Changing a Nanobody's Contacts with a Bacterial Acylphosphatase

The target is a bacterial acylphosphatase, a small enzyme that cleaves acyl phosphates; the chain shown may be one domain of it.

Target sequence: MPTVHYIIAGTVQGVGFRRFVMLNAQRLGLRGFVANLEDGTVECVAQGDMDTISELEMLLRQGPHHSDVTSITCTDVDNSRTYTQFRII

The site pairs a helix carrying Asp51, Ser54, Glu55, Glu57, Met58 and Arg61 with strand residues including Val4, Cys74, Thr75 and Asp76. It is thus largely acidic, with greasy spots and one notable positive charge. The binder is a nanobody, which reaches the site mainly through its three variable loops, CDR1 to CDR3. Both chains are numbered sequentially. Every structure and every binding outcome here is computed, not measured at the bench, so whether any design really binds is unknown.

Starting binder: EVQLVESGGGLVQAGGSLRLSCAASGFTIRGGNSYWYRQAPGKEREWVAAISSGGSTKYADSVKGRFTISRDNSKNTVYLQMNSLKPEDTAVYYCNVLKIGRGREGVDYWGQGTQVTVSS

Backbone model:
Amino acid sequence: MPTVHYIIAGTVQGVGFRRFVMLNAQRLGLRGFVANLEDGTVECVAQGDMDTISELEMLLRQGPHHSDVTSITCTDVDNSRTYTQFRII
Amino acid sequence: EVQLVESGGGLVQAGGSLRLSCAASGFTIRGGNSYWYRQAPGKEREWVAAISSGGSTKYADSVKGRFTISRDNSKNTVYLQMNSLKPEDTAVYYCNVLKIGRGREGVDYWGQGTQVTVSS
Repeated sequence: MPTVHYIIAGTVQGVGFRRFVMLNAQRLGLRGFVANLEDGTVECVAQGDMDTISELEMLLRQGPHHSDVTSITCTDVDNSRTYTQFRII
Repeated sequence: EVQLVESGGGLVQAGGSLRLSCAASGFTIRGGNSYWYRQAPGKEREWVAAISSGGSTKYADSVKGRFTISRDNSKNTVYLQMNSLKPEDTAVYYCNVLKIGRGREGVDYWGQGTQVTVSS
């Protein structure tokens, strides 16, 4: 099952970013998680259909209206575990 | 070998229209998302529009209803139709593609940009 790991940088913590990601990922039927990292970035793992992951990626780039996404890096994750839901962690 | 080349910028009066093109070579845009960004003098680069691999589109609030992103997979080209242009739209416009890499890091491709100047 396709799984992509994203690191999102910019003004992305303390602006509702994780909630924005969770709500959109759940609506899209994706599995995985979103978390704040100590360096000020947001980590997002999205698992599901690749076209659906692409929809989430556009939303990650946009972000909620008080955020400012300056860069995204991503990696196709080999041998990933199966996620059963999408959570904030 | 991989290139994104923007074209179609120029000088236009307020209220006018321009169509930007971003032609890709060395890879196929069909399998990923394509984005337009812009950077005005003295400002940080900002996201403007996106088109997904499946054809869904999204826009920044400042351009919604005036700009349209589209893609022609047969020409490996993404477009930005800009209508009802305002002086505030003056910027260098960049196209961007994020291509997921196999087993490691995705590759972020940027064009050199095309200048759009909107006079009042």

1. Determine whether predicted binding rises after p.Asn33Gln/p.Ser53Asp. In the starting binder, Asn33 (CDR1) hydrogen-bonds to target Glu57 and to the backbone of target Ser54, while Ser53 (CDR2) hydrogen-bonds to Asp51 and Ser54. No, it falls, and by a wide margin; the start remains the running best. The model finds no dependable placement for the candidate. A likely contributor is Asp53, whose negative charge would sit near the target's Asp51.

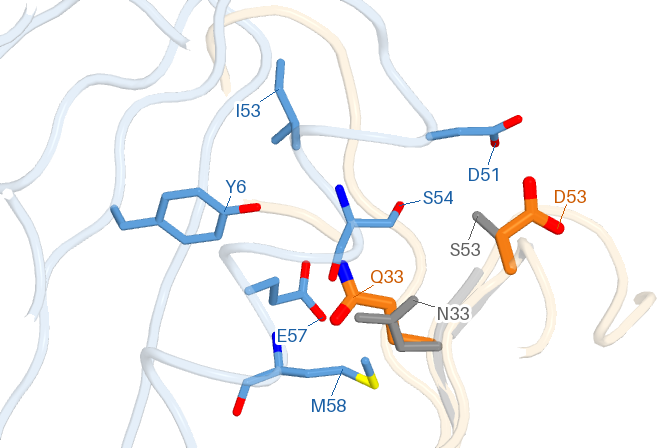
Close-up of p.Asn33Gln/p.Ser53Asp laid onto the earlier pose, with old side chains gray, new ones orange and target residues, including Asp51, Ser54 and Glu57, blue. In every panel, a dashed line is a polar contact in that particular model; the text counts only contacts that most of the models share.

2. Would you be so kind as to tell me whether the p.Ile51Pro/p.Gly101Glu variant is predicted to bind the target more tightly or more loosely than the running best does? Ile51 (CDR2) comes only marginally near target Met58, and Gly101 (CDR3) only marginally near Asp76. Far more loosely, unfortunately, so neither change is kept. Again no trustworthy pose emerges. Glu101 would place a negative charge near acidic Asp76, which may be part of the trouble.

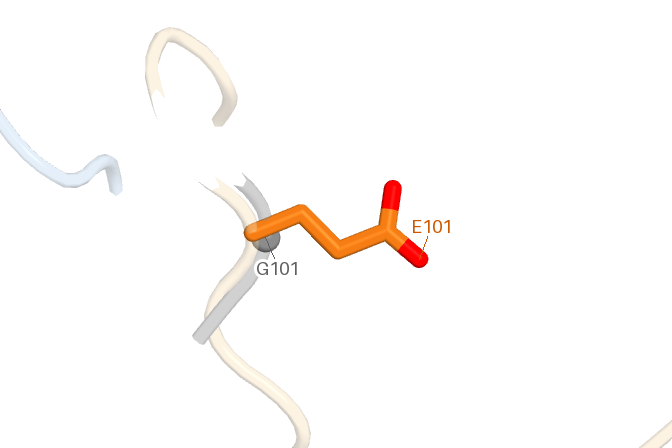
Close-up of p.Gly101Glu laid onto the earlier pose, with no target residue close enough to be drawn.

3. Will p.Ser56Arg/p.Arg104Lys let the binder engage the target more strongly, as modelled? Ser56 (CDR2) hydrogen-bonds to target Glu55, and the backbone of Arg104 (CDR3) hydrogen-bonds to Thr75. No, about as strongly, and the running best is unchanged. Arg56 now forms a salt bridge with Glu55, but Ser52 loses its own hydrogen bond to that residue and Lys104 keeps only loose proximity to the strand. The gain and the losses may roughly cancel.

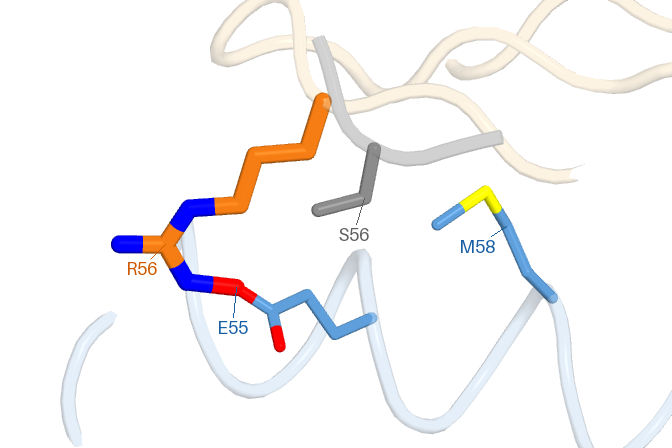
Close-up of p.Ser56Arg, with target residues Glu55 and Met58 drawn.

4. What does p.Ile100Leu/p.Gly101Tyr do to predicted binding? Both positions are in CDR3: Ile100 packs against target Val4, Met50 and Asp76, while Gly101 is merely near Asp76. The pair strengthens binding by a large margin, and both changes are carried forward in a new running best. Leu100 keeps its predecessor's contacts and adds Cys74 and Thr75; Tyr101 still only approaches Asp76. The wider greasy contact at position 100 plausibly helps, though the two changes were not separated.

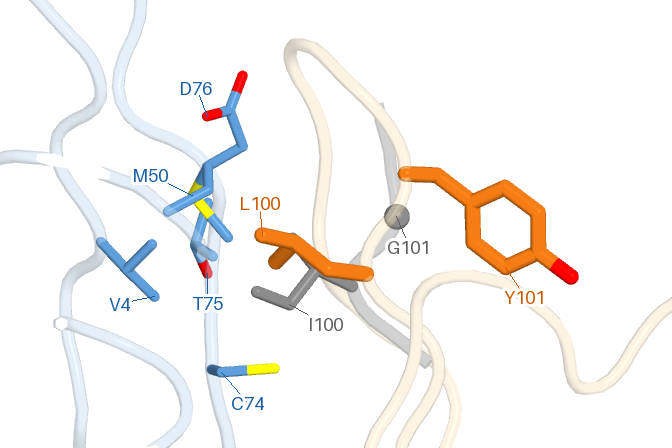
Close-up of p.Ile100Leu/p.Gly101Tyr, with target residues Val4, Met50, Cys74, Thr75 and Asp76 drawn.

5. Determine whether predicted binding rises after p.Tyr35Arg/p.Ser56Asn. Tyr35 (CDR1) hydrogen-bonds to target Glu57 and packs against Met58 and Arg61; Ser56 (CDR2) hydrogen-bonds to Glu55. No, it falls steeply, and the running best stands. The model offers no reliable pose. Arg35 would bring a positive charge close to the target's own Arg61, a probable source of repulsion, but the part played by Asn56 is unknown.

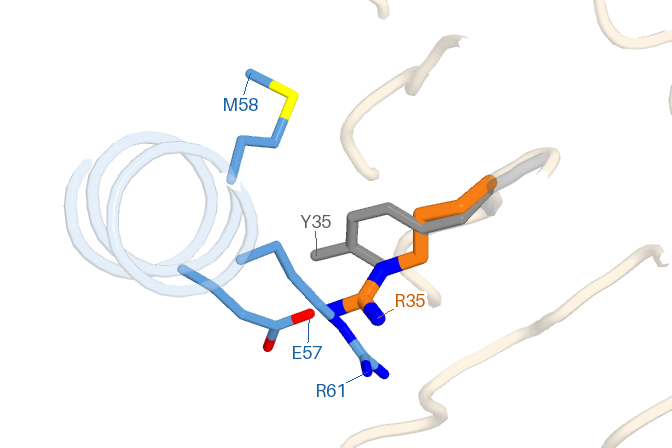
Close-up of p.Tyr35Arg laid onto the earlier pose, with target residues Glu57, Met58 and Arg61 drawn.

6. Would you kindly say whether the p.Ser53Lys/p.Asn96Tyr variant is predicted to bind more tightly or more loosely than the running best? Ser53 (CDR2) hydrogen-bonds to target Asp51 and Ser54, and Asn96 (CDR3) hydrogen-bonds to Arg61. Much more loosely, so both original residues stay. With no dependable pose to read, the contacts do not explain this. Lysine's charge should suit Asp51, so charge alone does not account for the drop.

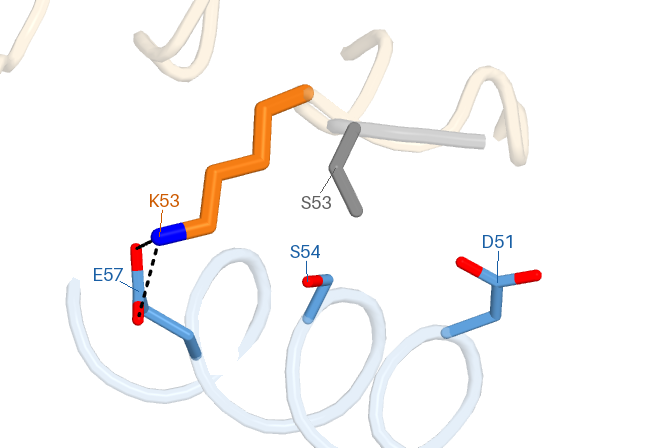
Close-up of p.Ser53Lys, with target residues Asp51, Ser54 and Glu57 drawn.

7. Will p.Ser52Phe/p.Glu105Thr let the binder engage the target more strongly, according to the model? Ser52 (CDR2) hydrogen-bonds to target Glu55 and packs against Met58, while Glu105 (CDR3) lies loosely by Cys74 and Thr75. Yes, more strongly, by a plain margin, and both changes join the running best. Phe52 spreads over Asp51, Ser54, Glu55 and Met58, and Thr105 packs against Thr73. Asn33 gives up its bond to the Ser54 backbone, but Ser56 gains one to Asp51. Phenylalanine's larger, greasy surface probably suits Met58, though Thr105 may share the credit.

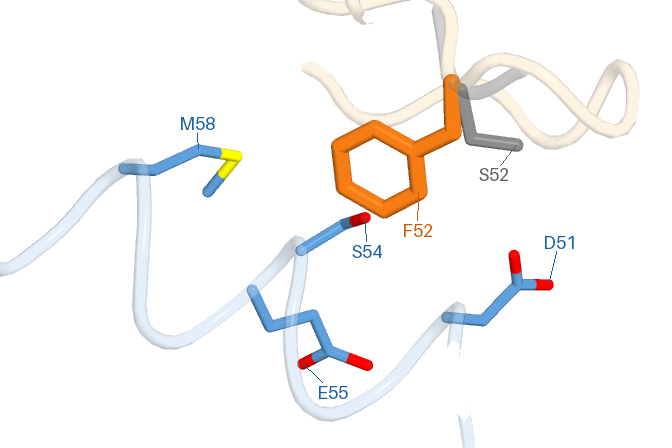
Close-up of p.Ser52Phe, the old binder laid onto the new pose, with target residues Asp51, Ser54, Glu55 and Met58 drawn.

8. What does p.Leu100Thr/p.Arg104Ser do to predicted binding? Leu100 (CDR3) packs against target Val4, Cys74, Thr75 and Asp76, and the backbone of nearby Arg104 hydrogen-bonds to Thr75. The pair weakens binding severely and is dropped. Thr100 gains a hydrogen bond to Asp76 but packs only against Cys74, while Ser104 loses the bond to Thr75. Threonine is smaller and more polar than leucine, so it likely covers this greasy patch less well.

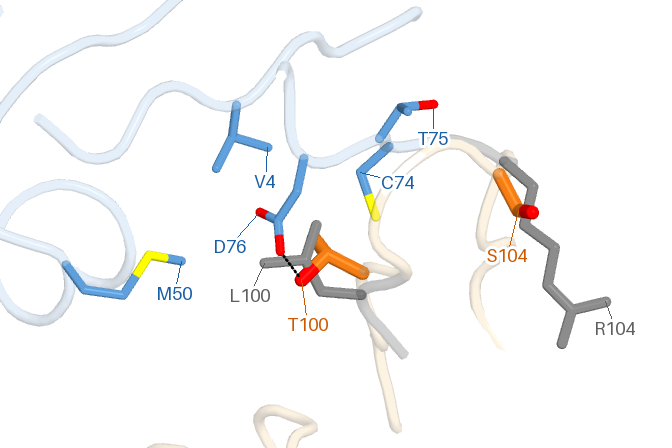
Close-up of p.Leu100Thr/p.Arg104Ser, with target residues Val4, Met50, Cys74, Thr75 and Asp76 drawn.

9. Determine whether predicted binding rises after p.Leu98Asp/p.Leu100Arg. Leu98 (CDR3) packs against target Glu57, Ile72 and Cys74; Leu100 covers Val4, Cys74, Thr75 and Asp76. No, it falls far below the running best, which is retained. Arg100 does form a salt bridge with Asp76, yet the whole pose shifts, and Asn33 and Tyr35 lose their hydrogen bonds to Glu57. Asp98 now faces Glu57 with a like charge, which may help drive the binder away.

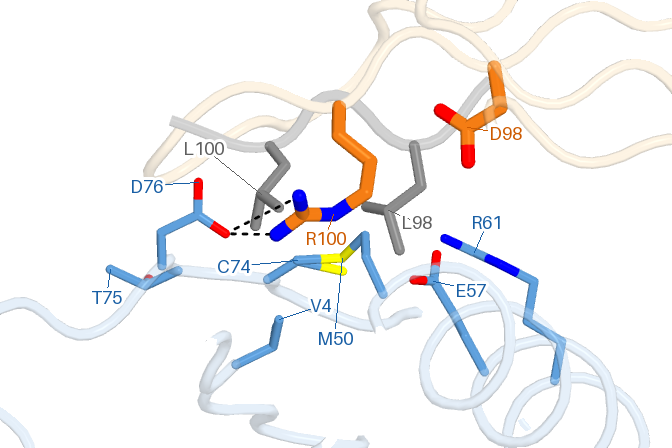
Close-up of p.Leu98Asp/p.Leu100Arg, with target residues including Val4, Glu57, Cys74 and Asp76 drawn.

10. Might you tell me whether the p.Asn33Asp/p.Ser56Tyr variant is predicted to bind more tightly or more loosely than the running best does? Asn33 (CDR1) hydrogen-bonds to target Ser54 and Glu57, and Ser56 (CDR2) now hydrogen-bonds to Asp51. Far more loosely, so the running best is untouched. No pose can be trusted here. Asp33 would set a negative charge against Glu57, a plausible cause, although the bulkier Tyr56 could also contribute.

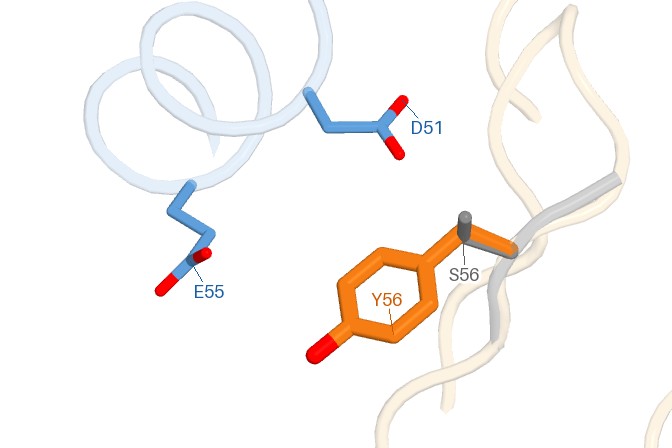
Close-up of p.Ser56Tyr laid onto the earlier pose, with target residues Asp51 and Glu55 drawn.

11. Will p.Leu98Gly/p.Leu100Met let the binder engage the target more strongly in the model? These CDR3 leucines cover neighboring ground: Leu98 on target Glu57, Ile72 and Cys74, Leu100 on Val4, Cys74, Thr75 and Asp76. No, much less strongly, and both leucines are kept. The predicted arrangement is no longer dependable. Glycine has no side chain to fill Leu98's place, which probably matters; methionine's separate effect cannot be told.

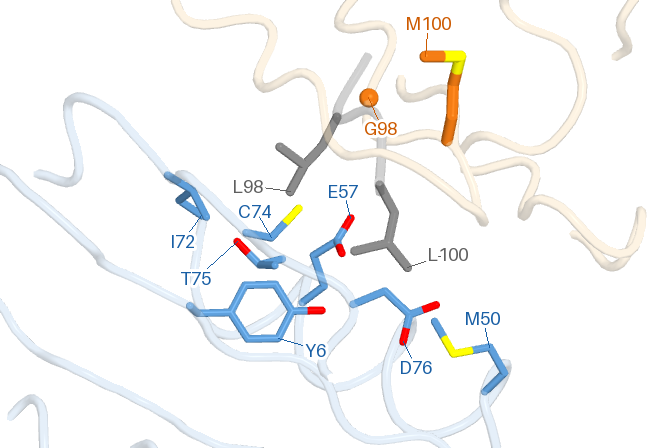
Close-up of p.Leu98Gly/p.Leu100Met laid onto the earlier pose, with target residues including Met50, Glu57, Ile72 and Cys74 drawn.

12. What does p.Phe52Leu/p.Thr105Ala do to predicted binding? Phe52 (CDR2) packs against target Asp51, Ser54, Glu55 and Met58, and Thr105 (CDR3) packs against Thr73. The pair weakens binding greatly, leaving the running best in place. The model gives no firm pose. Both replacements are smaller than what they replace, so lost surface is a reasonable suspicion, but neither change can be blamed alone.

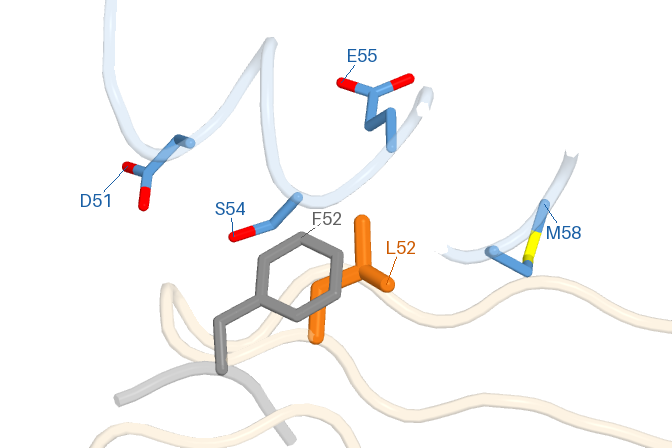
Close-up of p.Phe52Leu, with target residues Asp51, Ser54, Glu55 and Met58 drawn.

13. Determine whether predicted binding rises after p.Phe52Leu/p.Ser56Pro. Both sit in CDR2, where Phe52 spans target Asp51, Ser54, Glu55 and Met58, and Ser56 hydrogen-bonds to Asp51. No, it falls sharply, and neither change is adopted. Leu52 packs only against Ser54 and Glu55, and Pro56 makes no lasting contact. Leucine's smaller side chain and proline's inability to replace serine's side-chain hydrogen bond may both count.

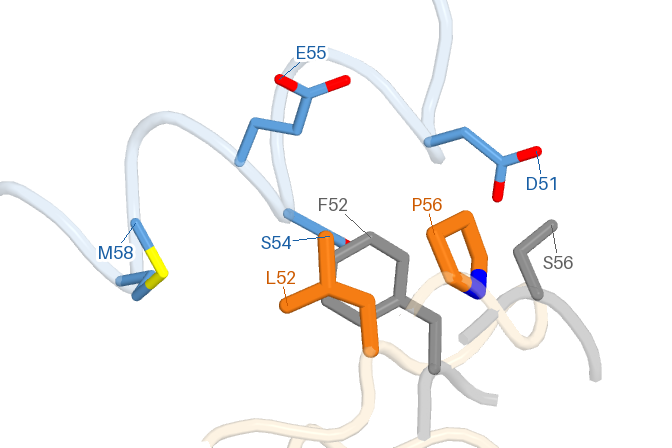
Close-up of p.Phe52Leu/p.Ser56Pro, with target residues Asp51, Ser54, Glu55 and Met58 drawn.

14. Could you tell me whether the p.Leu100Thr/p.Asp108Tyr variant is predicted to bind more tightly or more loosely than the running best? In CDR3, Leu100 packs against target Val4, Cys74, Thr75 and Asp76, while Asp108 forms a salt bridge with Arg61 and hydrogen-bonds to the backbone of Ile72. Far more loosely, so the running best holds. Thr100 has no steady contact. Tyr108 packs against Arg61 and hydrogen-bonds to Glu57, but it lacks the negative charge that paired with Arg61, a likely part of the loss.

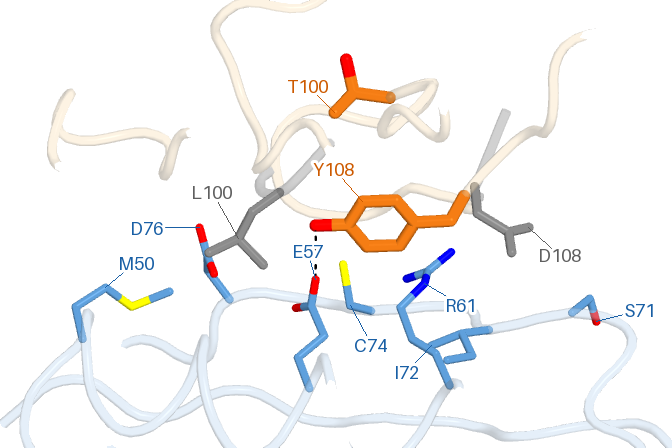
Close-up of p.Leu100Thr/p.Asp108Tyr, with target residues including Glu57, Arg61, Ile72 and Cys74 drawn.

15. Will p.Tyr35Trp/p.Lys58Phe let the binder engage the target more strongly, by prediction? Tyr35 (CDR1) hydrogen-bonds to target Glu57 and packs against Met58; Lys58 (CDR2) forms a salt bridge with Glu55. No, less strongly, by a plain margin, and the running best remains. Trp35 and Phe58 still pack against the same residues, but the hydrogen bond and the salt bridge are gone. Beside these two acidic residues, aromatic bulk seems a poor trade for polar pairing.

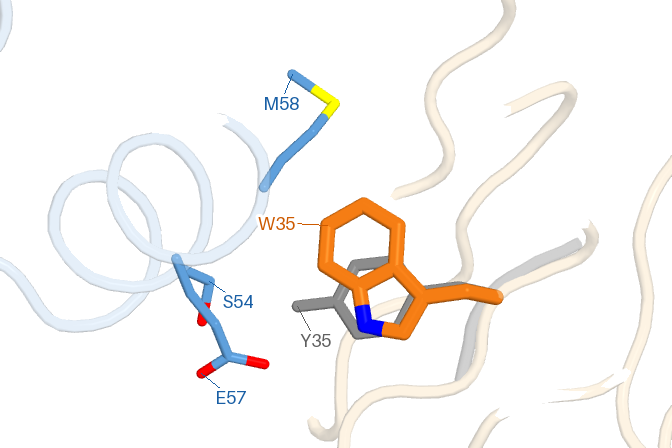
Close-up of p.Tyr35Trp, with target residues Ser54, Glu57 and Met58 drawn.

16. What does p.Phe52Tyr/p.Thr105Asp do to predicted binding? Phe52 (CDR2) lies across target Asp51, Ser54, Glu55 and Met58, and Thr105 (CDR3) rests against Thr73. The pair weakens binding by a large margin and goes no further. No reliable pose is left to interpret, so the contacts do not show why. Tyrosine is aromatic and close to phenylalanine in size, and the fault could lie with either change.

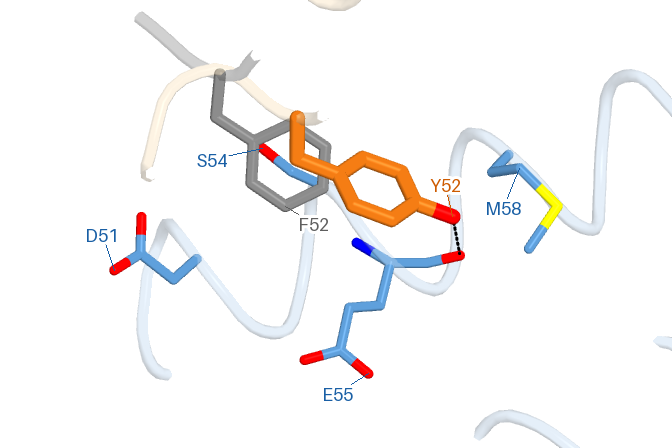
Close-up of p.Phe52Tyr, with target residues Asp51, Ser54, Glu55 and Met58 drawn.

17. Determine whether predicted binding rises after p.Ser56Lys/p.Arg102Asn. Ser56 (CDR2) hydrogen-bonds to target Asp51, and Arg102 (CDR3) hovers near Asp76 and Asp78. No, it falls heavily, and the running best is kept. Lys56 gains a salt bridge with Glu55, but Tyr101 and Asp108 lose backbone hydrogen bonds to Asp76 and Ile72. Asn102 also lacks arginine's positive charge near two acidic residues, which may contribute.

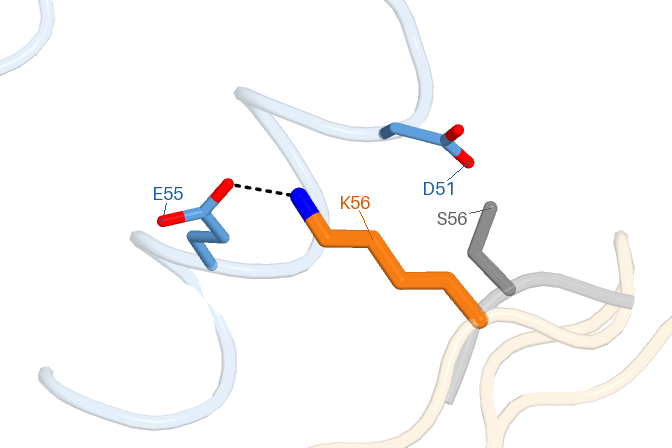
Close-up of p.Ser56Lys, with target residues Asp51 and Glu55 drawn.

The overall best is therefore the candidate from paragraph 7, which carries p.Ser52Phe, p.Ile100Leu, p.Gly101Tyr and p.Glu105Thr and is predicted to bind far better than the start.

Final binder: EVQLVESGGGLVQAGGSLRLSCAASGFTIRGGNSYWYRQAPGKEREWVAAIFSGGSTKYADSVKGRFTISRDNSKNTVYLQMNSLKPEDTAVYYCNVLKLYRGRTGVDYWGQGTQVTVSS

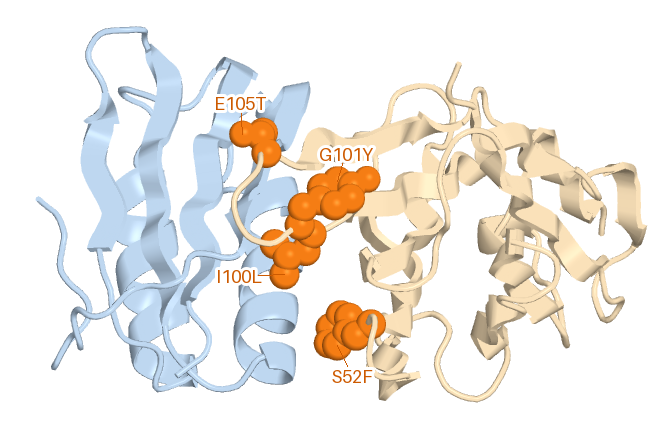
The whole final complex, with the target pale blue, the binder pale orange and the side chains that differ from the start shown as orange spheres.

What does this target want from a binder? The predictions favor greasy side chains at three positions: Phe52 over Met58 and its neighbors, Leu98 against Ile72 and Cys74, and Leu100 along Val4, Cys74 and Thr75. Every replacement tried for these three residues accompanied a large predicted loss, though always with a second change. Around them, polar partners suit the charged residues: Asn33 and Tyr35 for Glu57, Lys58 for Glu55, and Asp108 for Arg61. Position 56 seems best left as a small serine; arginine there held level in the starting binder, but asparagine, tyrosine, proline and lysine all came with large losses later. Thr105 is also worth keeping, with less certainty. The clearest caution is against new negative charge facing the acidic surface: each candidate that added it, at position 33, 53, 98, 101 or 105, was predicted to bind far worse. Nor is added positive charge a sure remedy, since new salt bridges to Glu55 or Asp76 never brought a predicted gain.